# Substitutions at the interface of a minibinder with UPF0146 protein EF811_04500

The target was the UPF0146 protein EF811_04500 from Methanonatronarchaeia.

Target sequence (possibly a single domain of the protein): MKKIQGHKEITQYITKNYSQSKKIIEIGTGKHLEFVKTLQKNLDAEIIAIDIKKHPETTQDNVFNPNLQIYRNADLIYTIRPPLELQKPIAKITNKVQADLIIKPFEKEIQDLSKHLQTFKLKNLGPIPIYIGKPKPKTPFHQN

Starting minibinder sequence: DENAYKAEEYFLMAVGLVQNIGKELDETIADGSEKARKDFIDSLKDDKKTFISFINRVIDLLQ

Computed backbone of the complex, before any changes:
Amino acid sequence: MKKIQGHKEITQYITKNYSQSKKIIEIGTGKHLEFVKTLQKNLDAEIIAIDIKKHPETTQDNVFNPNLQIYRNADLIYTIRPPLELQKPIAKITNKVQADLIIKPFEKEIQDLSKHLQTFKLKNLGPIPIYIGKPKPKTPFHQN
Amino acid sequence: DENAYKAEEYFLMAVGLVQNIGKELDETIADGSEKARKDFIDSLKDDKKTFISFINRVIDLLQ
């Protein structure tokens, strides 16, 4: 069965650029754990799969009403082909927990998330477009 | 059925959205300021569009 387009390029990018990460999270896996399993082979990091439905190998959570403890201390949160409606709540979670964000869009379905992140920029991994977000600086007042 | 599976996902997203609106309303009432009320109303207008989008996706998938 053919993997999602960009699987190789994206997992190689994450492996190279997040090699020192301790915790990486994929949001919206459904039953498709191909990215998670490749990253688990490549990295020592804890790689967590999140889905809105309960599955044996995922953690259940709803990004519109999230349990932020699941996401704390993540170095990277990434999502593959998310619906437009999920992108803003995912960016808000990413910023709150001070993680980097990677979105691989479905075709051209990408929202402008620059209001919620310090930066949000297109990067082409060869033929594969992704968007990379960096969290806004956290104020000292927001400890815990 | 793949469509039914997807429809349930969108409905669950709508449920989470409404639950979060409830939390924001509680915070707005506790704050009491005119700015808090205006910000909540602006957010609620956007949430209404998002909620309708989820319901439309459910209807489309189950037709």
């Amino acid at each position: 069965m053919k993997k999602i387009q960009g699987h190789k390029e994206i997992t190689q990018y994450i492996t190279k650029n997040y090699s020192q990460s301790k915790k990486i999270i994929e949001i919206g896996t459904g039953k498709h754990l191909e990215f998670v399993k490749t990253l688990q082979k490549n990295l020592d990091a804890e790689i967590i799969a999140i889905d809105i439905k309960k599955h044996p190998e995922t953690t259940q959570d709803n990004v519109f009403n999230p349990n932020l403890q699941i996401y704390r201390n993540a170095d990277l949160i990434y999502t593959i082909r998310p619906p437009l409606e999920l992108q803003k709540p995912i960016a808000k979670i990413t910023n709150k927990v001070q993680a980097d964000l990677i979105i691989k869009p479905f075709e051209k379905e990408i929202q402008d998330l620059s209001k919620h992140l310090q930066t949000f920029k297109l990067k082409n991994l060869g033929p594969i477009p992704i968007y990379i977000g960096k969290p806004k600086p956290k104020t000292p007042f927001h400890q815990n | 059925d793949e469509n039914a599976y997807k429809a349930e996902e969108y409905f669950l997203m709508a449920v989470g959205l409404v639950q979060n609106i409830g939390k924001e309303l509680d915070e707005t009432i506790a704050d009491g300021s005119e700015k808090a009320r205006k910000d909540f109303i602006d957010s609620l207008k956007d949430d209404k569009k998002t909620f309708i989008s989820f319901i439309n996706r459910v209807i489309d998938l189950l037709q």

All structures and effects on binding described here were inferred by computation, and none was observed experimentally.

## The two binder helices against target Ile52, Phe64 and Glu85

The first mutant, E9I/G16Y, came out far behind the starting design in the prediction. In the binder's first helix, Glu9 had rested against target Ile52 and Lys53, close to the like charge of Asp51, while Gly16 had only grazed target Asn62, Phe64 and Asn65. The mutant could not be placed reliably on the target, so its contacts were unknown. A tyrosine ring may have needed more room than the glycine site offered, and the starting design was retained.

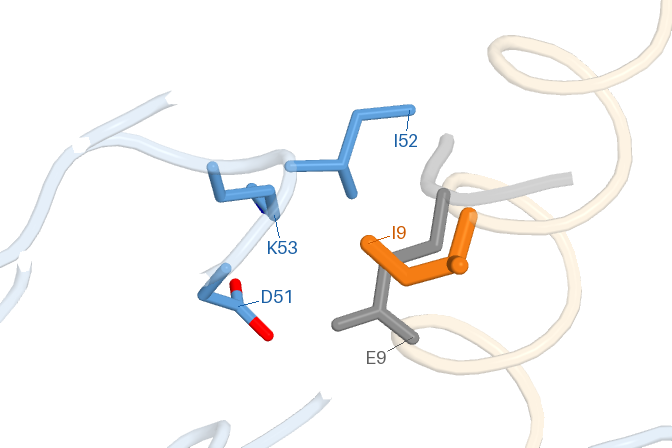
The E9I substitution beside target Asp51, Ile52 and Lys53, with the old side chain in gray, the new one in orange and target residues in blue. Dashes in these pictures mark polar contacts in a single prediction; the text counts only contacts that most of the models share.

Predicted affinity increased with Y10F/L12M. Binder Tyr10 had scarcely reached target Pro83, whereas Phe10, lacking the hydroxyl, settled against the proline ring. Binder Met12 kept the leucine's contact with target Ile52 and its backbone hydrogen bond to Asn62, and also reached Lys53. Either gain in packing could have contributed, and this mutant became the current lead.

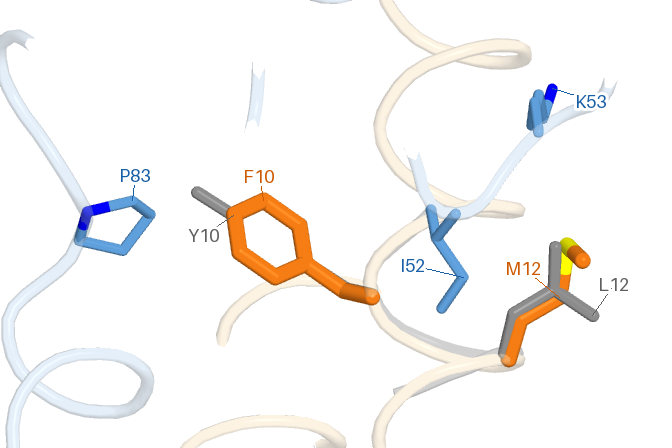
L12M and Y10F with target Ile52, Lys53 and Pro83.

T50S/R57L was predicted to destabilize the complex severely. In the binder's second helix, Thr50 had lain against target Phe64 and Glu85, and Arg57 had formed a salt bridge with that glutamate. The smaller Ser50 made no persistent contact, and Leu57 hardly met the carboxylate, to which it could offer neither a charge nor a hydrogen bond. Binder Phe10, Met13 and Ser53 also lost packing. A looser hold around target Glu85 was the probable cause, and both substitutions were dropped.

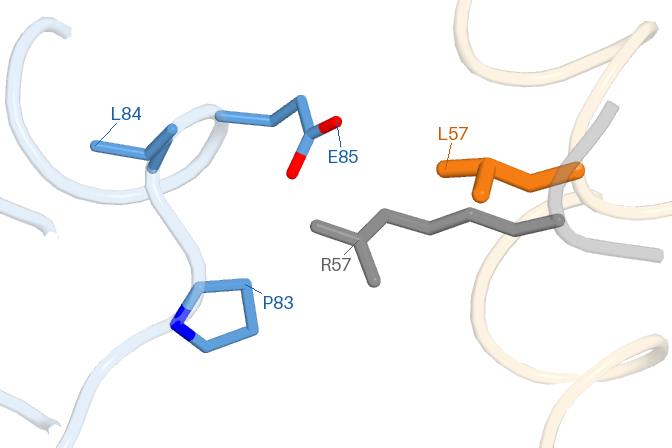
R57L near target Pro83, Leu84 and Glu85.

The mutant M13Y/R57Y came out ahead of the current lead in the prediction. Binder Tyr13 covered the same hydrophobic patch as the methionine, formed by target Ile52, Phe64 and Leu86, with a broader and more rigid side chain. Binder Tyr57 replaced the salt bridge to target Glu85 with a hydrogen bond, suggesting that a neutral polar partner could serve there. Elsewhere in the binder, Phe54 gained contact with target Leu86, while Phe10 left target Pro83 and Ser53 lost its hydrogen bond to target Glu85. Both substitutions were carried forward, their separate contributions unresolved.

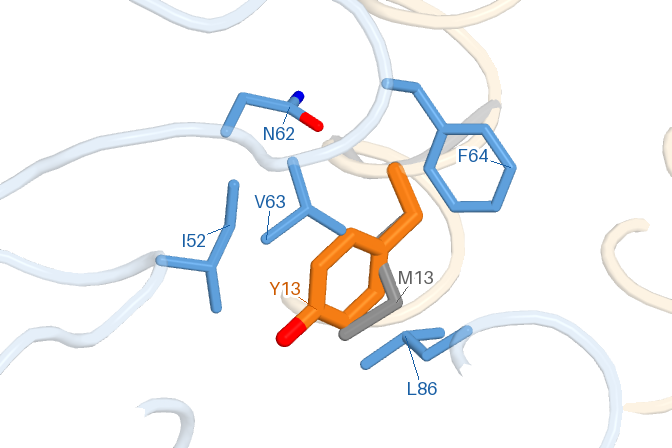
M13Y among target Ile52, Asn62, Val63, Phe64 and Leu86.

## The polar edge at target Lys53 and His55

With Y5F/E8D/K23Y, predicted affinity decreased. Binder Tyr5 had made a hydrogen bond to target His55 and a backbone hydrogen bond to target Lys53, but Phe5 made neither and only brushed the lysine. Binder Asp8 preserved the salt bridge to that lysine without the longer glutamate's packing, and Tyr23 gave up the hydrogen bond from Lys23 to target Asn65. These losses together plausibly explained the result, and the current lead was kept.

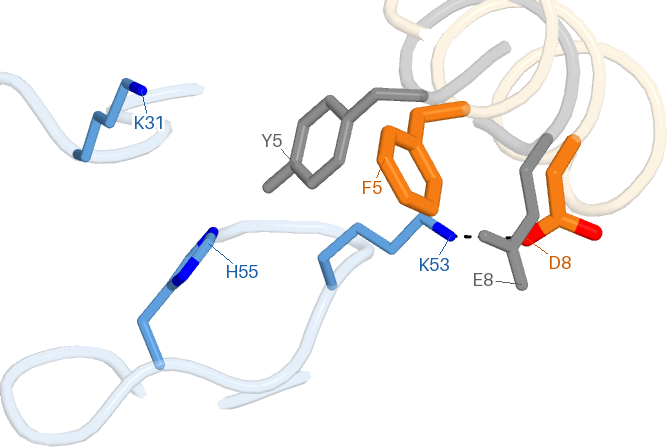
Y5F and E8D with target Lys31, Lys53 and His55.

Y5E/E8Y/L17I left predicted affinity essentially unchanged. Binder Tyr8 had no lasting contact, but Glu5 took over the salt bridge to target Lys53 in place of the hydrogen bonds of Tyr5. Binder Ile17 met target Phe64 as the leucine had, and Ser53 regained its hydrogen bond to target Glu85. The target lysine seemed able to accept an acidic partner from either of two adjacent helical turns. The substitutions were not adopted.

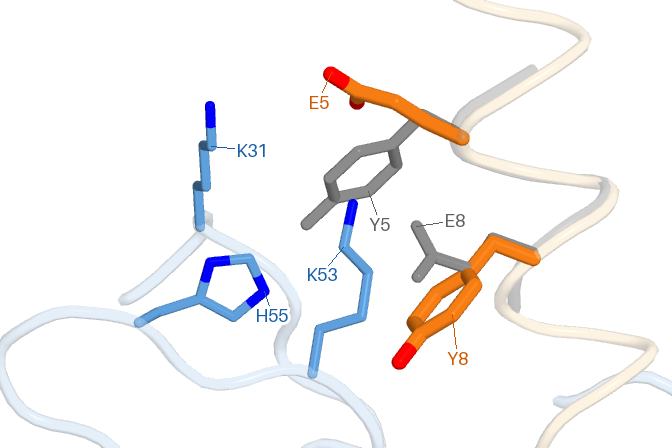
Y5E and E8Y with target Lys31, Lys53 and His55.

## The hydrophobic surface around target Phe64 and Pro83

M12L/F54L/Y57R was predicted to improve binding. Two of these substitutions restored starting residues: binder Leu12 kept the methionine's contacts, and Arg57 recovered the salt bridge to target Glu85. Binder Leu54 stayed against target Phe64 and Glu85 but no longer reached Leu86. Meanwhile, binder Phe10 returned to target Pro83, Tyr13 extended to target Val63, and Ser53 hydrogen-bonded to target Glu85, although Thr50 lost contact with that glutamate. The smaller residue at position 54 may have let its neighbours seat more closely, but its effect was not isolated. All three substitutions entered the current lead.

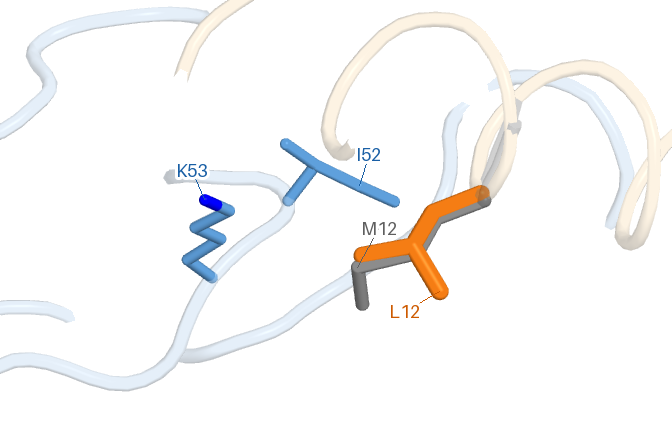
M12L beside target Ile52 and Lys53.

By the model, E8V/F10M/L54F was less likely to bind than the current lead. Binder Val8 still touched target Lys53 but could not pair with its charge, and Met10 did not hold target Pro83 as the aromatic ring had. Binder Phe54 regained target Leu86 while Tyr13 lost target Val63, reversing the earlier exchange. Any of the three substitutions could have been costly, and none was kept.

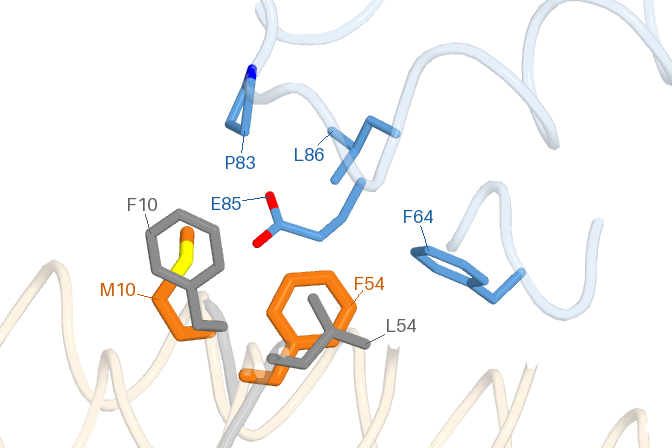
L54F and F10M with target Phe64, Pro83, Glu85 and Leu86.

F10N/L54F fell behind in the prediction and was set aside. The small, polar Asn10 of the binder lost the contact with target Pro83, and Phe54 again reached target Leu86 as Tyr13 withdrew from target Val63. Binder Arg57 also lost its packing against target Glu85. Because binder Glu8 was untouched, substitutions at positions 10 and 54 were together sufficient to lower predicted affinity.

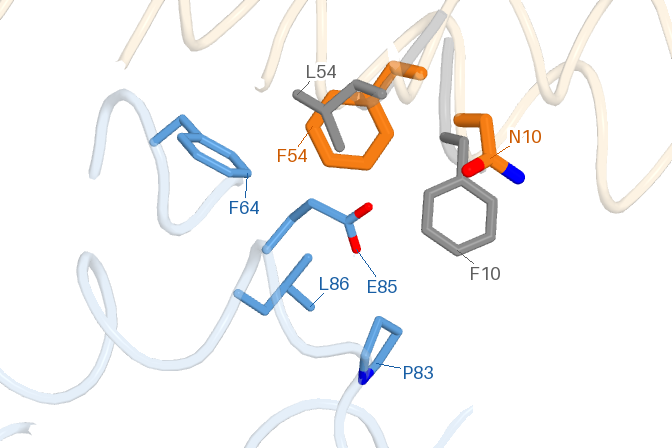
L54F and F10N with target Phe64, Pro83, Glu85 and Leu86.

For G16I/L54M, predicted affinity decreased sharply. Binder Ile16 pressed against target Asn62 and Phe64, which the glycine had only skimmed, and Met54 retained the leucine's partners. Farther along the first helix, however, binder Tyr5 lost both hydrogen bonds and Leu12 lost contact with target Lys53. Bulk at position 16 may have displaced the helix, an interpretation also consistent with E9I/G16Y. The current lead stood.

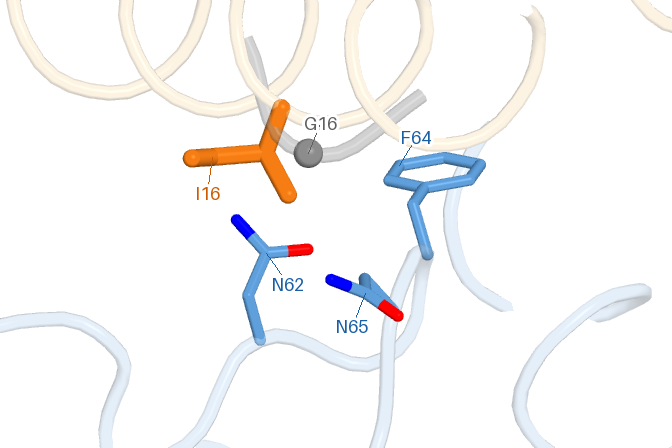
G16I beside target Asn62, Phe64 and Asn65.

S53L/L54W was predicted to impair binding greatly. Binder Leu53 touched target Glu85 but lacked the serine hydroxyl that had bonded to it. Binder Trp54 met the same residues as the leucine, yet Phe10 parted from target Pro83, Tyr13 from target Val63, and Asp46 from its salt bridge with target Lys88. Such scattered losses suggested that the large indole might have wedged the surfaces apart. Neither substitution was retained.

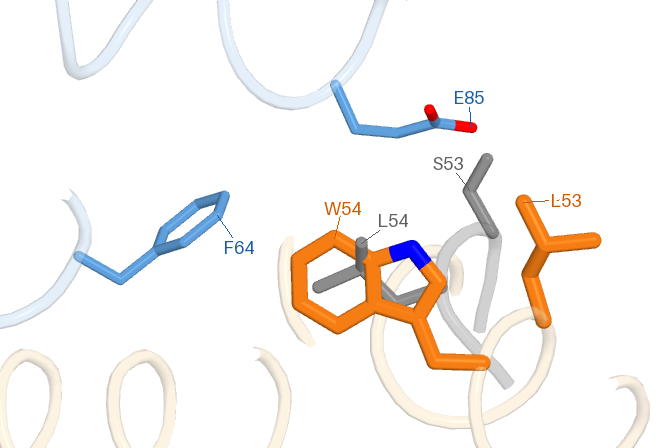
L54W and S53L with target Phe64 and Glu85.

## The hydrophobic centre and its polar rim

The mutant Y13Q/N20R/D46E came out behind the current lead in the prediction. Binder Gln13 remained on target Ile52, Phe64 and Leu86 but missed Val63, and it placed an amide on a nonpolar patch. Binder Arg20 kept the asparagine's contact with target Asn65 and added a hydrogen bond to the backbone of Phe64. Against this, binder Gln19 lost its hydrogen bond to target Asn65, and Glu46 did not sustain the aspartate's salt bridge to target Lys88. The new bond apparently could not offset these changes, and the mutant was discarded.

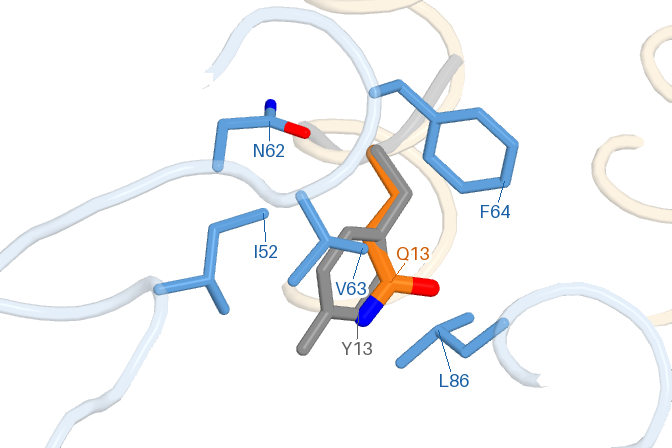
Y13Q among target Ile52, Asn62, Val63, Phe64 and Leu86.

E9V/S53K was about as likely to bind as the current lead, by the model. Binder Val9 preserved the packing against target Ile52 and Lys53 while removing the negative charge near Asp51. The binder's new Lys53 touched target Glu85 without the serine's hydrogen bond or a salt bridge, and binder Tyr5 lost its backbone hydrogen bond. Gains and losses may have cancelled, or each may have been small. The mutant was not carried forward, but its tolerance of valine, a close relative of isoleucine, made G16Y the likelier liability in the first mutant.

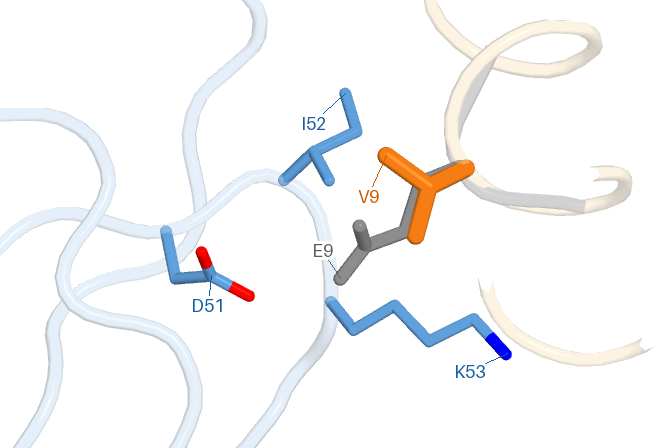
E9V beside target Asp51, Ile52 and Lys53.

L17I/K23E came out level in the prediction, leaving the current lead in place. Binder Ile17 lay on target Phe64 like the leucine before it, and Glu23 hydrogen-bonded to target Asn65 as the lysine had. An asparagine amide can both donate and accept hydrogen bonds, which may explain why the charge reversal was tolerated. Binder Gln19 exchanged its own hydrogen bond to that asparagine for simple packing.

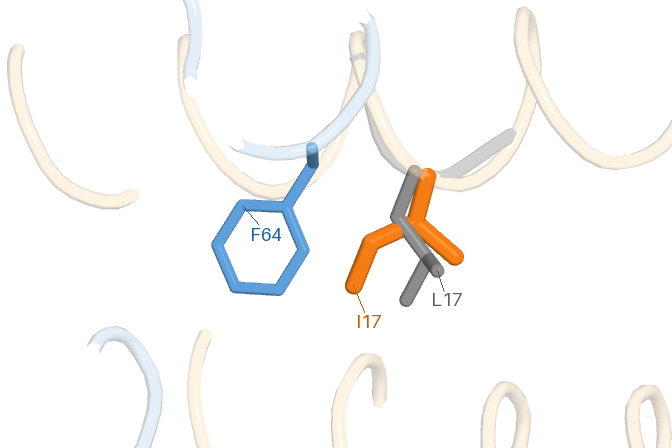
L17I next to target Phe64.

Y13R/L17W was predicted to destabilize the complex. Binder Arg13 reached target Ile52, Phe64 and Leu86 but lost the tyrosine's contact with Val63, while Trp17 found no partner beyond the leucine's target Phe64. A charge on the hydrophobic patch was a plausible penalty, although the tryptophan's bulk could also have contributed. Both substitutions were rejected.

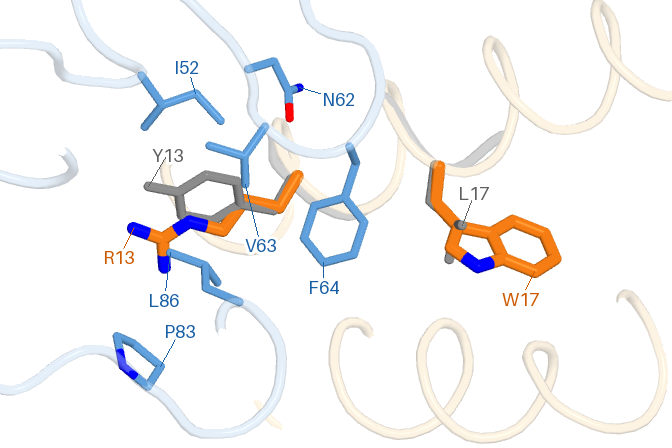
Y13R and L17W with target Ile52, Asn62, Val63, Phe64, Pro83 and Leu86.

Predicted affinity decreased with E8D/L54N. Binder Asp8 retained both the packing and the salt bridge with target Lys53, whereas Asn54 kept target Glu85 but lost Phe64. Binder Tyr5 also lost its backbone hydrogen bond, and Tyr13 its contact with target Val63. A polar amide was probably a poor replacement for leucine beside the target's aromatic ring, though a cost from the shorter acid could not be excluded. The current lead was unchanged.

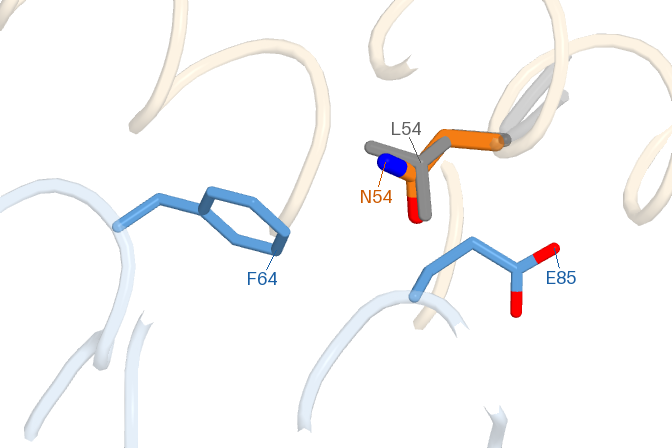
L54N with target Phe64 and Glu85.

## The interface as a whole

The best design was the one produced by M12L/F54L/Y57R, which differed from the start by Y10F/M13Y/F54L. It came out far ahead of the starting design in the prediction, and its interface was modelled with confidence.

Final minibinder sequence: DENAYKAEEFFLYAVGLVQNIGKELDETIADGSEKARKDFIDSLKDDKKTFISLINRVIDLLQ

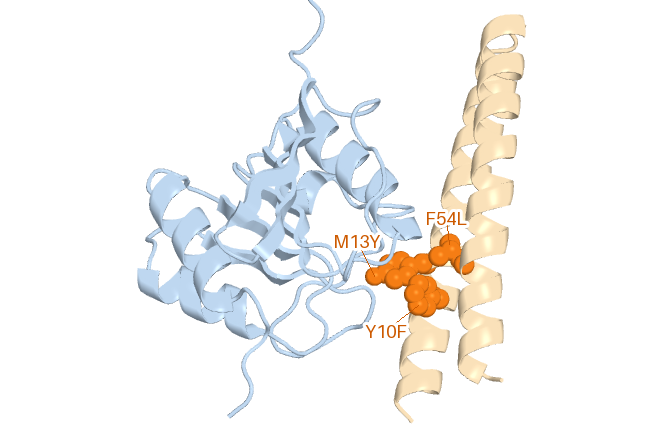
The whole final complex, with the target in pale blue, the binder in pale orange and the side chains that differ from the start as orange spheres.

The predictions favored a hydrophobic centre with carefully sized side chains. Binder Tyr13 spanned target Ile52, Val63, Phe64 and Leu86, and Phe10 supplied a nonpolar ring for target Pro83. Leucine was preferred at binder position 54, against target Phe64, while leucine or methionine served at position 12 and leucine or isoleucine at position 17. Because every mutant combined substitutions, these preferences for individual positions remained inferences.

Around this centre, the predictions favored complementary polar partners. Target Glu85 was met by binder Ser53 and by a side chain at position 57 able to bond to it, either arginine or tyrosine. Target Lys53 and His55 were served by binder Tyr5 and Glu8, although the acid could move to position 5. The best design also kept binder Thr50 on target Phe64, Asp46 opposite target Lys88, and polar residues at positions 19, 20 and 23 around target Asn65.

The binder changes to avoid, by the model, were a bulky replacement for Gly16, an aromatic, polar or longer side chain in place of Leu54, glutamine or arginine at position 13, loss of the ring at position 10, and a nonpolar residue at position 57 combined with a smaller one at position 50. Added local contact was not favored when it came with the loss of contacts elsewhere along the helices.